# A minibinder against a bacterial acylphosphatase

Let's begin with a phenylalanine. It sits on a loop of our target, a bacterial acylphosphatase, right beside a second phenylalanine, and it offers a broad, greasy ring for another protein to cover. Our binder is a helical minibinder of 94 residues.

Here is the target: MKRLEAKAFGIVQGVFYRAFARRHARTLGITGTVRNLEDGSVEVIAEGDPALLIEFLGKLKEGSFFSKVQNIQAEYKESTGGFSGFNIEG

And here is the starting design: GGIELSEEMYNAIADWLKENNPKLYNEVKGKTPEQLKEFAPKIPLKYGYNFLDSFMRFVKRVLRESGKYSEEVPDEDAMMAAQEFMYGIVERSQ

The predicted pose of the binder on its target:
């Protein structure tokens, strides 16, 4: 189990990007959270199998239909095990 | 799995879009699938976030009236339906 911490920049708020992220995380069995940040970015914290996290990051880079992801900062860490599902936190 | 739109649901959304933003409908109609993929992110800025919200609320209404939803339509489903609809415009234009 690993932990992906990502921050997506671009046209990512108000375009259903968080719902897009939650759908793909749940399909892949990934737990964690996604939320809008005040600087206009979207923060994603995801825990799961390393191979599935790589696939999930690919989806985050692709983005939702109305979004335009210009950059993603991503870092892998040890899993905390603190999530029971994947939820939108604001 | 995506969201499949019945012909009735597609036509309802298309009628709404032609009435409320015929310019957007016509811009999409003239595109290939690849061009639509690149154009879609420009819609919020070009036509406004208020328009996008109105469009998505109507998509949710169509989905809810289909009888598949006993509660509010999830944002995930509305987004997939909007995507399927937009590609449907292009497909019918081929």
């Amino acid at each position: 189990m690993k932990r992906l911490e990502a921050k997506a920049f671009g046209i990512v708020q108000g375009v259903f990007y968080r719902a897009f992220a939650r759908r793909h995380a749940r399909t892949l069995g990934i737990t964690g959270t996604v939320r809008n940040l005040e600087d206009g970015s979207v923060e994603v914290i995801a825990e799961g199998d390393p191979a599935l996290l790589i696939e999930f990051l690919g989806k985050l880079k692709e983005g939702s239909f109305f979004s335009k992801v210009q950059n993603i900062q991503a870092e892998y860490k040890e899993s905390t095990g603190g999530f029971s599902g994947f939820n939108i936190e604001g | 799995g995506g969201i499949e739109l019945s012909e009735e649901m597609y036509n309802a959304i298309a009628d709404w879009l032609k009435e409320n933003n015929p310019k957007l409908y016509n811009e999409v109609k003239g595109k290939t699938p690849e061009q639509l993929k690149e154009f879609a992110p420009k819609i919020p800025l070009k036509y406004g976030y208020n328009f996008l919200d109105s469009f998505m609320r109507f998509v949710k209404r169509v989905l809810r009236e289909s009888g598949k939803y006993s509660e509010e339509v999830p944002d995930e489903d509305a987004m997939m339906a909007a995507q399927e609809f937009m590609y449907g415009i292009v497909e019918r234009s081929q």

Every structure and outcome we discuss is a computational estimate, and none has been measured.

Our phenylalanine is the target's Phe65, in the loop running from Ser64 to Lys68. Another target loop supplies Ile11, Gly14, Val15 and Phe16, and a helix adds Ala19, Phe20, Arg22 and Arg23. The binder meets them mainly with helices 3, 4 and 5. Substitutions are always in the binder, and each step is compared with the working design, the best so far.

## p.Pro41Gln

We start with p.Pro41Gln in helix 3, and predicted binding is stronger. Glutamine lies against the target's Ser67 and Lys68, just as proline did. The new contacts are nearby, where the binder's Pro44 reaches the target's Ile11 and Phe66. Removing a rigid proline may let the helix settle differently. Gln41 enters the working design.

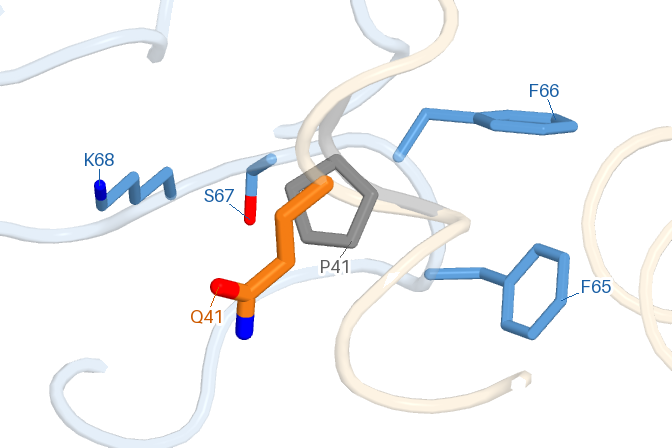
Here is p.Pro41Gln beside Phe65, Phe66, Ser67 and Lys68, with the old side chain gray, the new one orange and the target's residues blue. The close-ups each come from a single predicted structure, whose polar contacts are dashed; only those that persist from model to model count as bonds in the text.

## p.Leu36Val

With p.Leu36Val, also in helix 3, predicted affinity is about the same. The shorter valine still touches the target's Phe65. Binder Lys37 and Ala40 gain contacts with that loop, and Gln41 hydrogen-bonds to the backbone of target Ser67, but Pro44 loses target Phe66. Gains and losses may cancel. We keep Leu36.

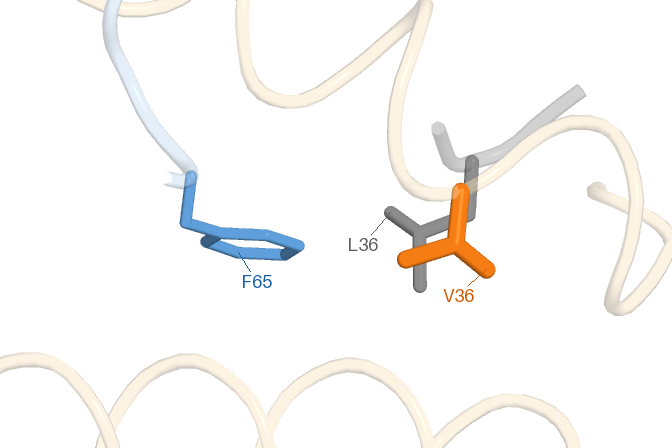
This view shows p.Leu36Val with the target's Phe65.

## p.Gln41Glu, p.Asp75Val, p.Glu76Ala and p.Met79Phe

This step combines p.Gln41Glu in helix 3 with p.Asp75Val, p.Glu76Ala and p.Met79Phe in helix 5, and the variant is predicted to bind far worse. Glu41 keeps the target's Lys68 but loses Ser67. Val75 adds target Ala19 to Phe16, and Phe79 touches Phe16 and Phe20 as methionine did. Ala76 gives up Ala19 and the salt bridge to target Arg22. That bridge is a plausible suspect, but we cannot separate four simultaneous substitutions. None is kept.

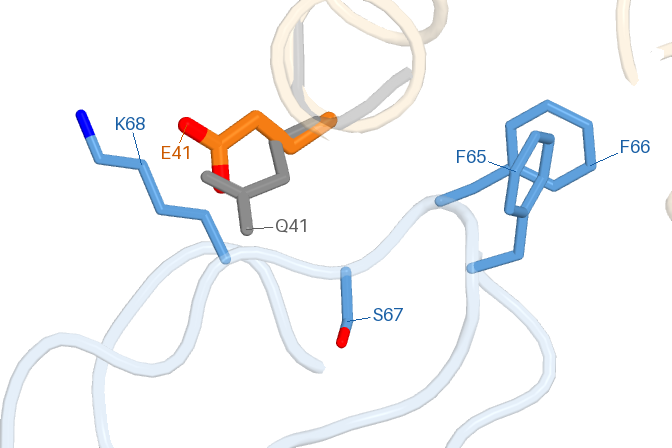
Here p.Gln41Glu appears with the target's Phe65, Phe66, Ser67 and Lys68.

## p.Glu76Lys

Now take p.Glu76Lys alone: by the model, it is far less likely to bind. Glutamate rests against the target's Ala19 and Arg23 and forms a salt bridge with Arg22. Lysine retains only Arg23. We have put a positive charge beside two arginines, probably trading attraction for repulsion. Glu76 stays.

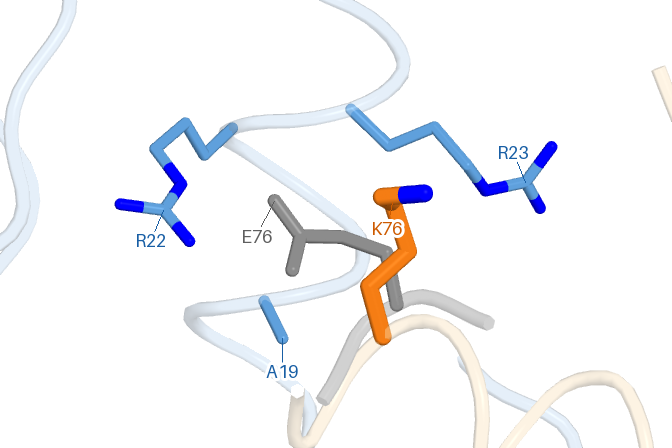
We see p.Glu76Lys with the target's Ala19, Arg22 and Arg23.

## p.Met79His

Next in helix 5 comes p.Met79His, and predicted affinity is higher. Methionine touches the target's Phe16 and Phe20. Histidine keeps Phe16, exchanges Phe20 for Ser64 and Phe65, and hydrogen-bonds to the backbone of Phe65. Its ring can both lie against aromatic neighbours and satisfy a polar backbone group, which likely explains the gain. We carry His79 forward.

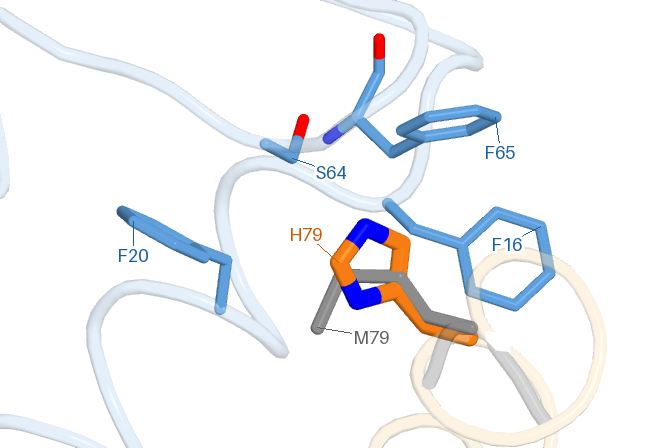
The target's Phe16, Phe20, Ser64 and Phe65 are drawn around p.Met79His.

## p.Gly88Glu

Farther along helix 5, p.Gly88Glu leaves predicted binding essentially unchanged. Neither residue makes a lasting contact with the target. Glutamate generally suits a helix better than glycine, but no benefit shows here, and Gly88 remains.

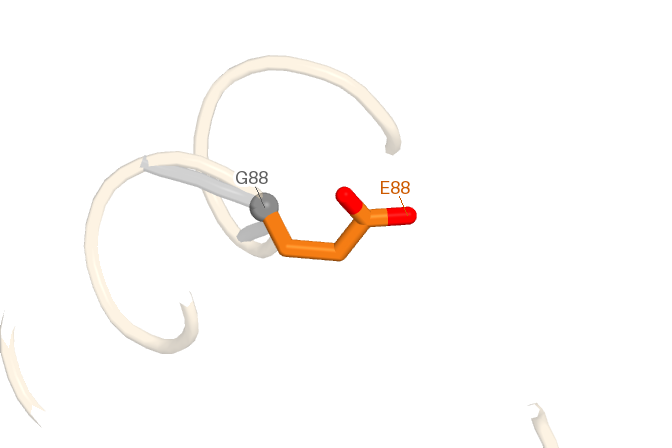
This is p.Gly88Glu, with no target residue close enough to draw.

## p.Gln83Ser

The substitution p.Gln83Ser, in helix 5, is inferior by the score. Both side chains touch the target's Phe65, so the contacts alone do not explain it. Serine is much shorter and may cover less of the ring. We stay with Gln83.

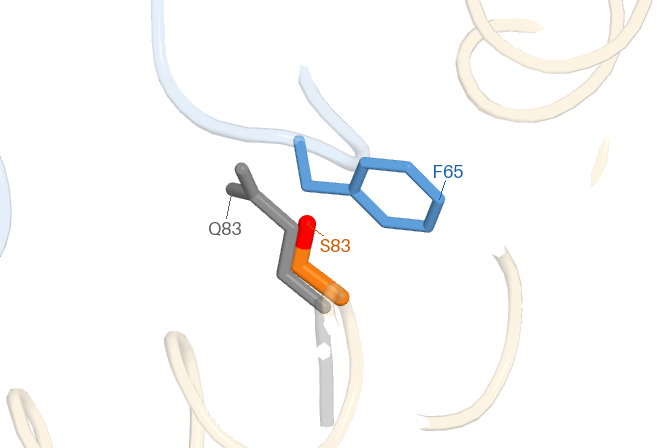
Here p.Gln83Ser is shown beside the target's Phe65.

## p.Tyr49His

In helix 4 we try p.Tyr49His, and the design is predicted to bind worse. Tyrosine lies against the target's Gly14, and so does histidine. Because glycine has no side chain, it leaves backbone open for a flat ring to rest on, and the smaller, more polar histidine may do that less well. Tyr49 is retained.

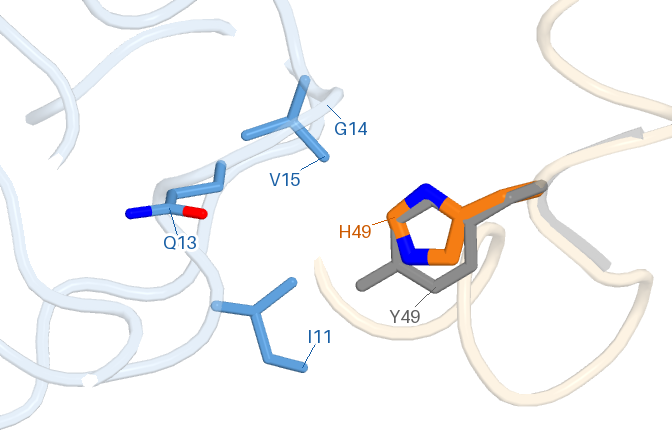
We see p.Tyr49His with the target's Ile11, Gln13, Gly14 and Val15.

## p.Ile43Leu, p.Leu45Met, p.Glu76Leu and p.Gln83Leu

Together, p.Ile43Leu, p.Leu45Met, p.Glu76Leu and p.Gln83Leu give far weaker predicted binding. Beforehand, Ile43 and Leu45 in helix 3 touch the target's Phe66 and Ile11 respectively, Glu76 pairs with Arg22, and Gln83 meets Phe65. Afterwards, the binder cannot be placed reliably, so we have no new contacts to read. Leucine cannot form a salt bridge, though the other substitutions may share the blame. The working design stands.

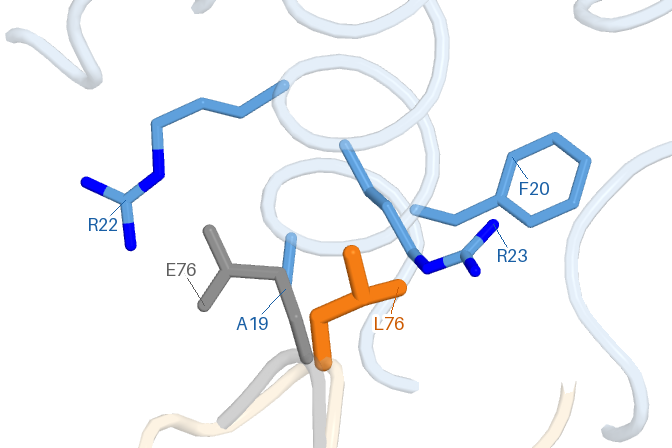
The variant is laid onto the earlier pose to show p.Glu76Leu with the target's Ala19, Phe20, Arg22 and Arg23.

## p.Tyr49Asn

With p.Tyr49Asn, predicted affinity is much lower. Asparagine has no stable contact with the target, so the contact with Gly14 is gone. Binder Pro44 also loses target Ile11, and binder Ala82 loses target Phe66. Notice the trend: a smaller ring costs something, and no ring costs more. That suggests a broad aromatic face matters here, and we keep tyrosine.

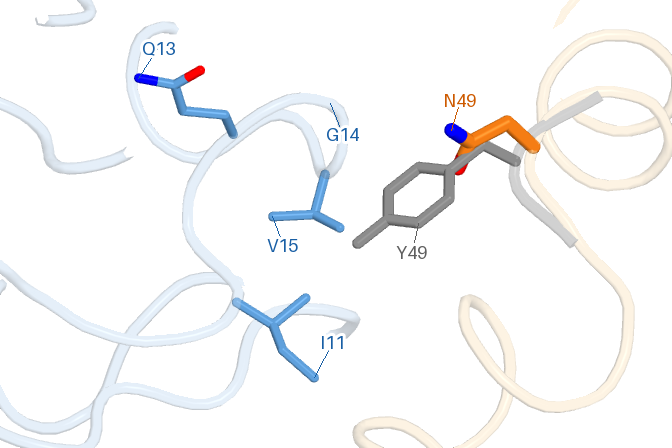
This view places p.Tyr49Asn beside the target's Ile11, Gln13, Gly14 and Val15.

## p.Gln83Glu

For p.Gln83Glu, the model finds binding about as likely as before. Glutamate has nearly the shape of glutamine and still touches the target's Phe65. Set beside serine, this suggests that reach matters more here than charge. With nothing gained, Gln83 stays.

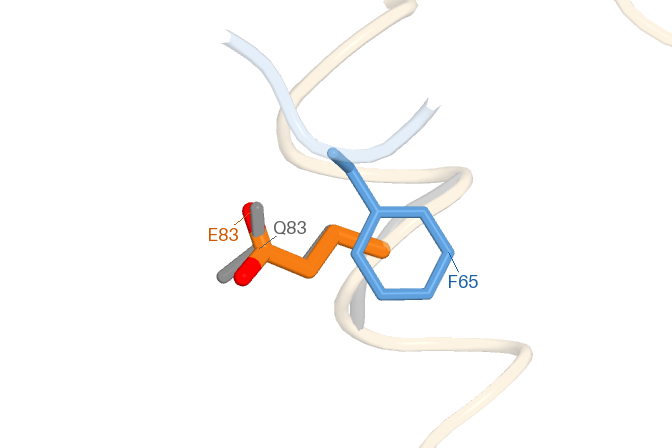
Here is p.Gln83Glu with the target's Phe65.

## p.Glu76Lys, with His79 present

We revisit p.Glu76Lys, now in the design carrying His79, and it is far inferior by the score. Where glutamate engaged the target's Ala19, Arg22 and Arg23, the lysine variant yields no dependable binding arrangement. Histidine's hydrogen bond apparently cannot make up for the reversed charge. We retain Glu76.

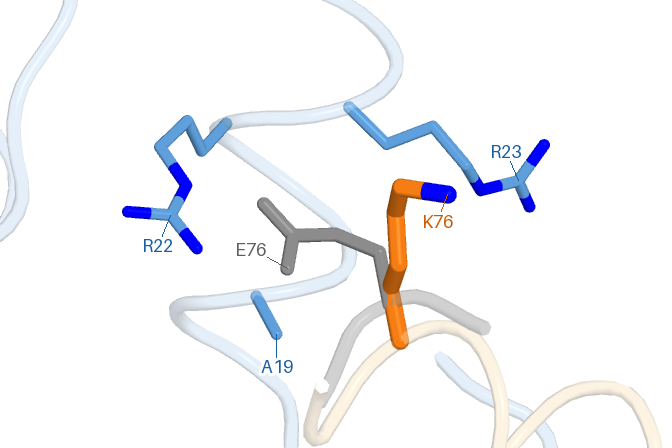
The target's Ala19, Arg22 and Arg23 are drawn with p.Glu76Lys.

## p.Gly1Glu, p.Met56Ile, p.Asp75Leu and p.Gln83Phe

Combine p.Gly1Glu, p.Met56Ile, p.Asp75Leu and p.Gln83Phe, and predicted binding is much weaker. Residue 1, at the binder's tip, only grazes the target's Arg23 either way. Ile56 in helix 4 keeps target Phe16, Leu75 adds Ala19 to Phe16, and Phe83 keeps Phe65. Elsewhere, binder Leu52 gains target Phe16 and binder Asp77 forms a salt bridge with Arg23, while binder Ala82 loses Phe66. These contacts do not account for so large a drop, and no single substitution is isolated. We discard the set.

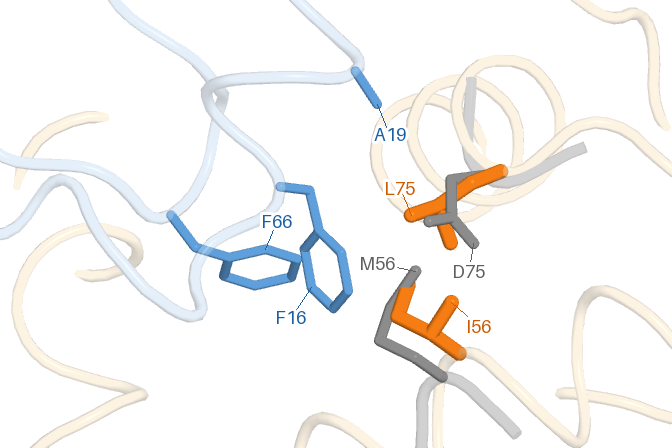
We see p.Asp75Leu and p.Met56Ile with the target's Phe16, Ala19 and Phe66.

## p.Gln41Ile, p.Leu52Ile, p.Asp75Val and p.His79Phe

The step with p.Gln41Ile, p.Leu52Ile, p.Asp75Val and p.His79Phe is far less likely to bind, by the model. The original residues touch the target's Phe16 and the loop from Ser64 to Lys68, but the variant's position on the target is too uncertain to describe. Phenylalanine cannot make histidine's side-chain hydrogen bond, and isoleucine and valine branch close to the backbone, which can crowd a helix. Either might contribute. Nothing is carried forward.

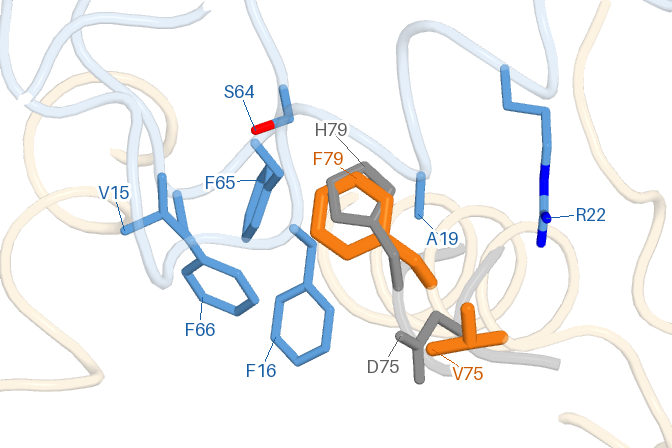
Here p.His79Phe and p.Asp75Val appear with the target's Val15, Phe16, Ala19, Arg22, Ser64, Phe65 and Phe66.

## p.Gly1Gln, p.Gln41Pro, p.Lys42Asn and p.Met86Phe

With p.Gly1Gln, p.Gln41Pro, p.Lys42Asn and p.Met86Phe, the design is predicted to bind better. Gln1 still only brushes the target's Arg23, and residue 42 has no persistent contact before or after. The restored Pro41 adds target Phe66 to Ser67 and Lys68. In helix 5, Phe86 reaches both Phe65 and Phe66, where methionine reached just Phe65. Binder Met56 and His79 also gain Phe66, although Pro44 loses target Ile11.

Fuller enclosure of Phe66 is a reasonable explanation, but no one substitution can take the credit. In particular, this does not show that proline alone beats glutamine. All four join the working design.

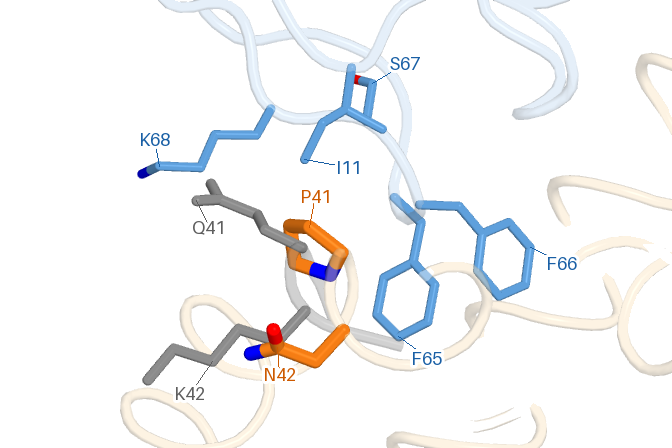
This view shows p.Gln41Pro and p.Lys42Asn with the target's Ile11, Phe65, Phe66, Ser67 and Lys68.

## p.Ala40Tyr

In helix 3, p.Ala40Tyr lowers predicted affinity sharply. Alanine sits against the target's Phe65, and with tyrosine no trustworthy complex emerges. A place that fits a methyl group probably lacks room for a ring. Ala40 stays.

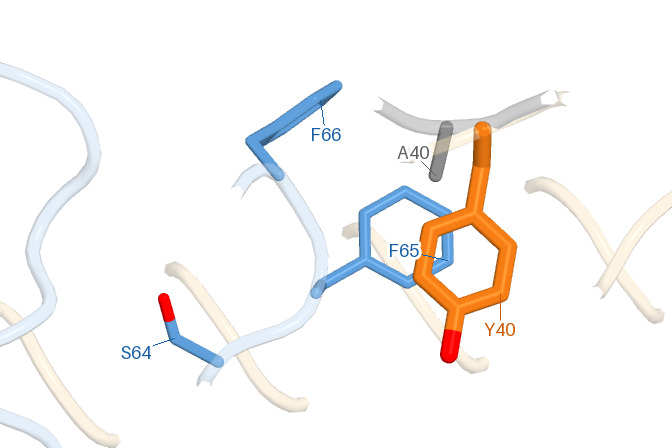
Here is p.Ala40Tyr with the target's Ser64, Phe65 and Phe66.

## p.Pro41Asp

For p.Pro41Asp, predicted binding is far weaker. Aspartate keeps the target's Lys68 but loses Phe66 and Ser67, and the binder shifts on the target. Binder Pro44, Tyr49 and Glu76 lose target Phe66, Gly14 and Arg23 respectively. An acid near a lysine sounds attractive, yet no salt bridge appears. Glutamate here also lost Ser67, so a negative charge may sit poorly against this loop. We keep Pro41.

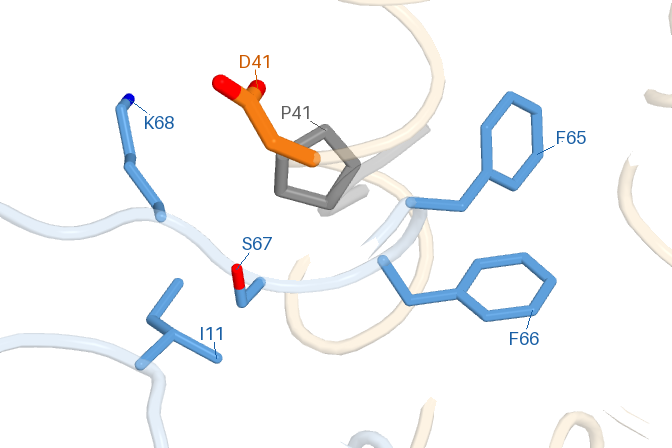
We see p.Pro41Asp with the target's Ile11, Phe65, Phe66, Ser67 and Lys68.

## p.Met56Trp

Turning to helix 4, p.Met56Trp is predicted to bind much worse. Methionine touches the target's Phe16 and Phe66, whereas tryptophan touches only Phe16. Binder Pro41, His79 and Ala82 lose Phe66 too. The bulky, rigid ring likely disturbs the fit around that residue. Met56 remains.

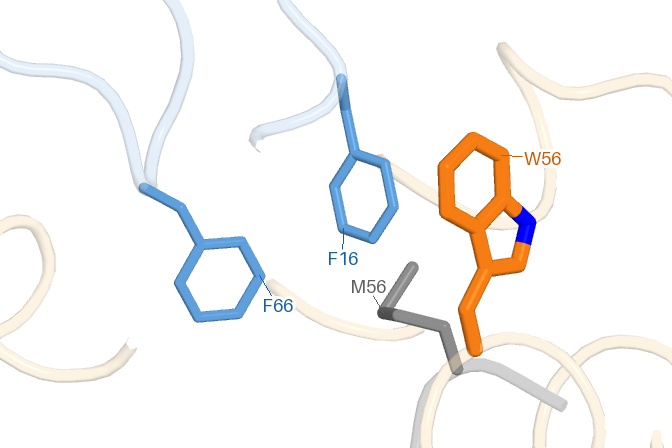
The target's Phe16 and Phe66 are drawn with p.Met56Trp.

## What this target wants

The best design is the one formed by p.Gly1Gln, p.Gln41Pro, p.Lys42Asn and p.Met86Phe. It differs from the start at Gln1, Asn42, His79 and Phe86. Its modelled interface is confident, and its predicted binding is far stronger than the starting design's.

Here is its sequence: QGIELSEEMYNAIADWLKENNPKLYNEVKGKTPEQLKEFAPNIPLKYGYNFLDSFMRFVKRVLRESGKYSEEVPDEDAHMAAQEFFYGIVERSQ

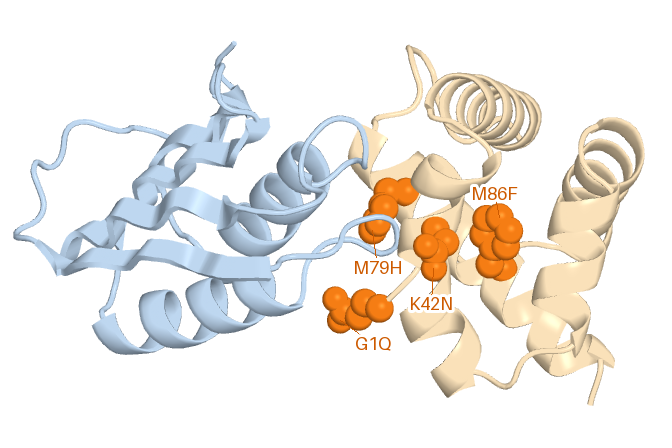
The whole final complex shows the target in pale blue, the binder in pale orange and the side chains that differ from the start as orange spheres.

The predictions favor a close wrap around the target's Phe65 and Phe66. Binder Leu36, Ala40, Gln83 and Tyr87 meet Phe65. Pro41, Ile43, Pro44, Leu52, Met56 and Ala82 meet Phe66, and His79 and Phe86 touch both.

Within that wrap, they favor a small residue at 40, flexible methionine at 56, and the reach of glutamine or glutamate at 83. Position 36 tolerates leucine or valine, and 41 takes proline or glutamine, depending on context. Histidine suits 79, where it can hydrogen-bond to the target's backbone. Phenylalanine fits at 86, though it was never tried alone. Beyond the wrap, the predictions favor tyrosine at 49 over the target's Gly14, and glutamate at 76 paired with the target's Arg22.

They argue against large rings at 40 and 56, an acid at 41, smaller side chains at 49 and 83, and a positive charge at 76. And every set that traded several polar interface residues for greasy ones fared far worse, so the predictions favor hydrophobic contact that fits, with the salt bridge and the backbone hydrogen bond left in place.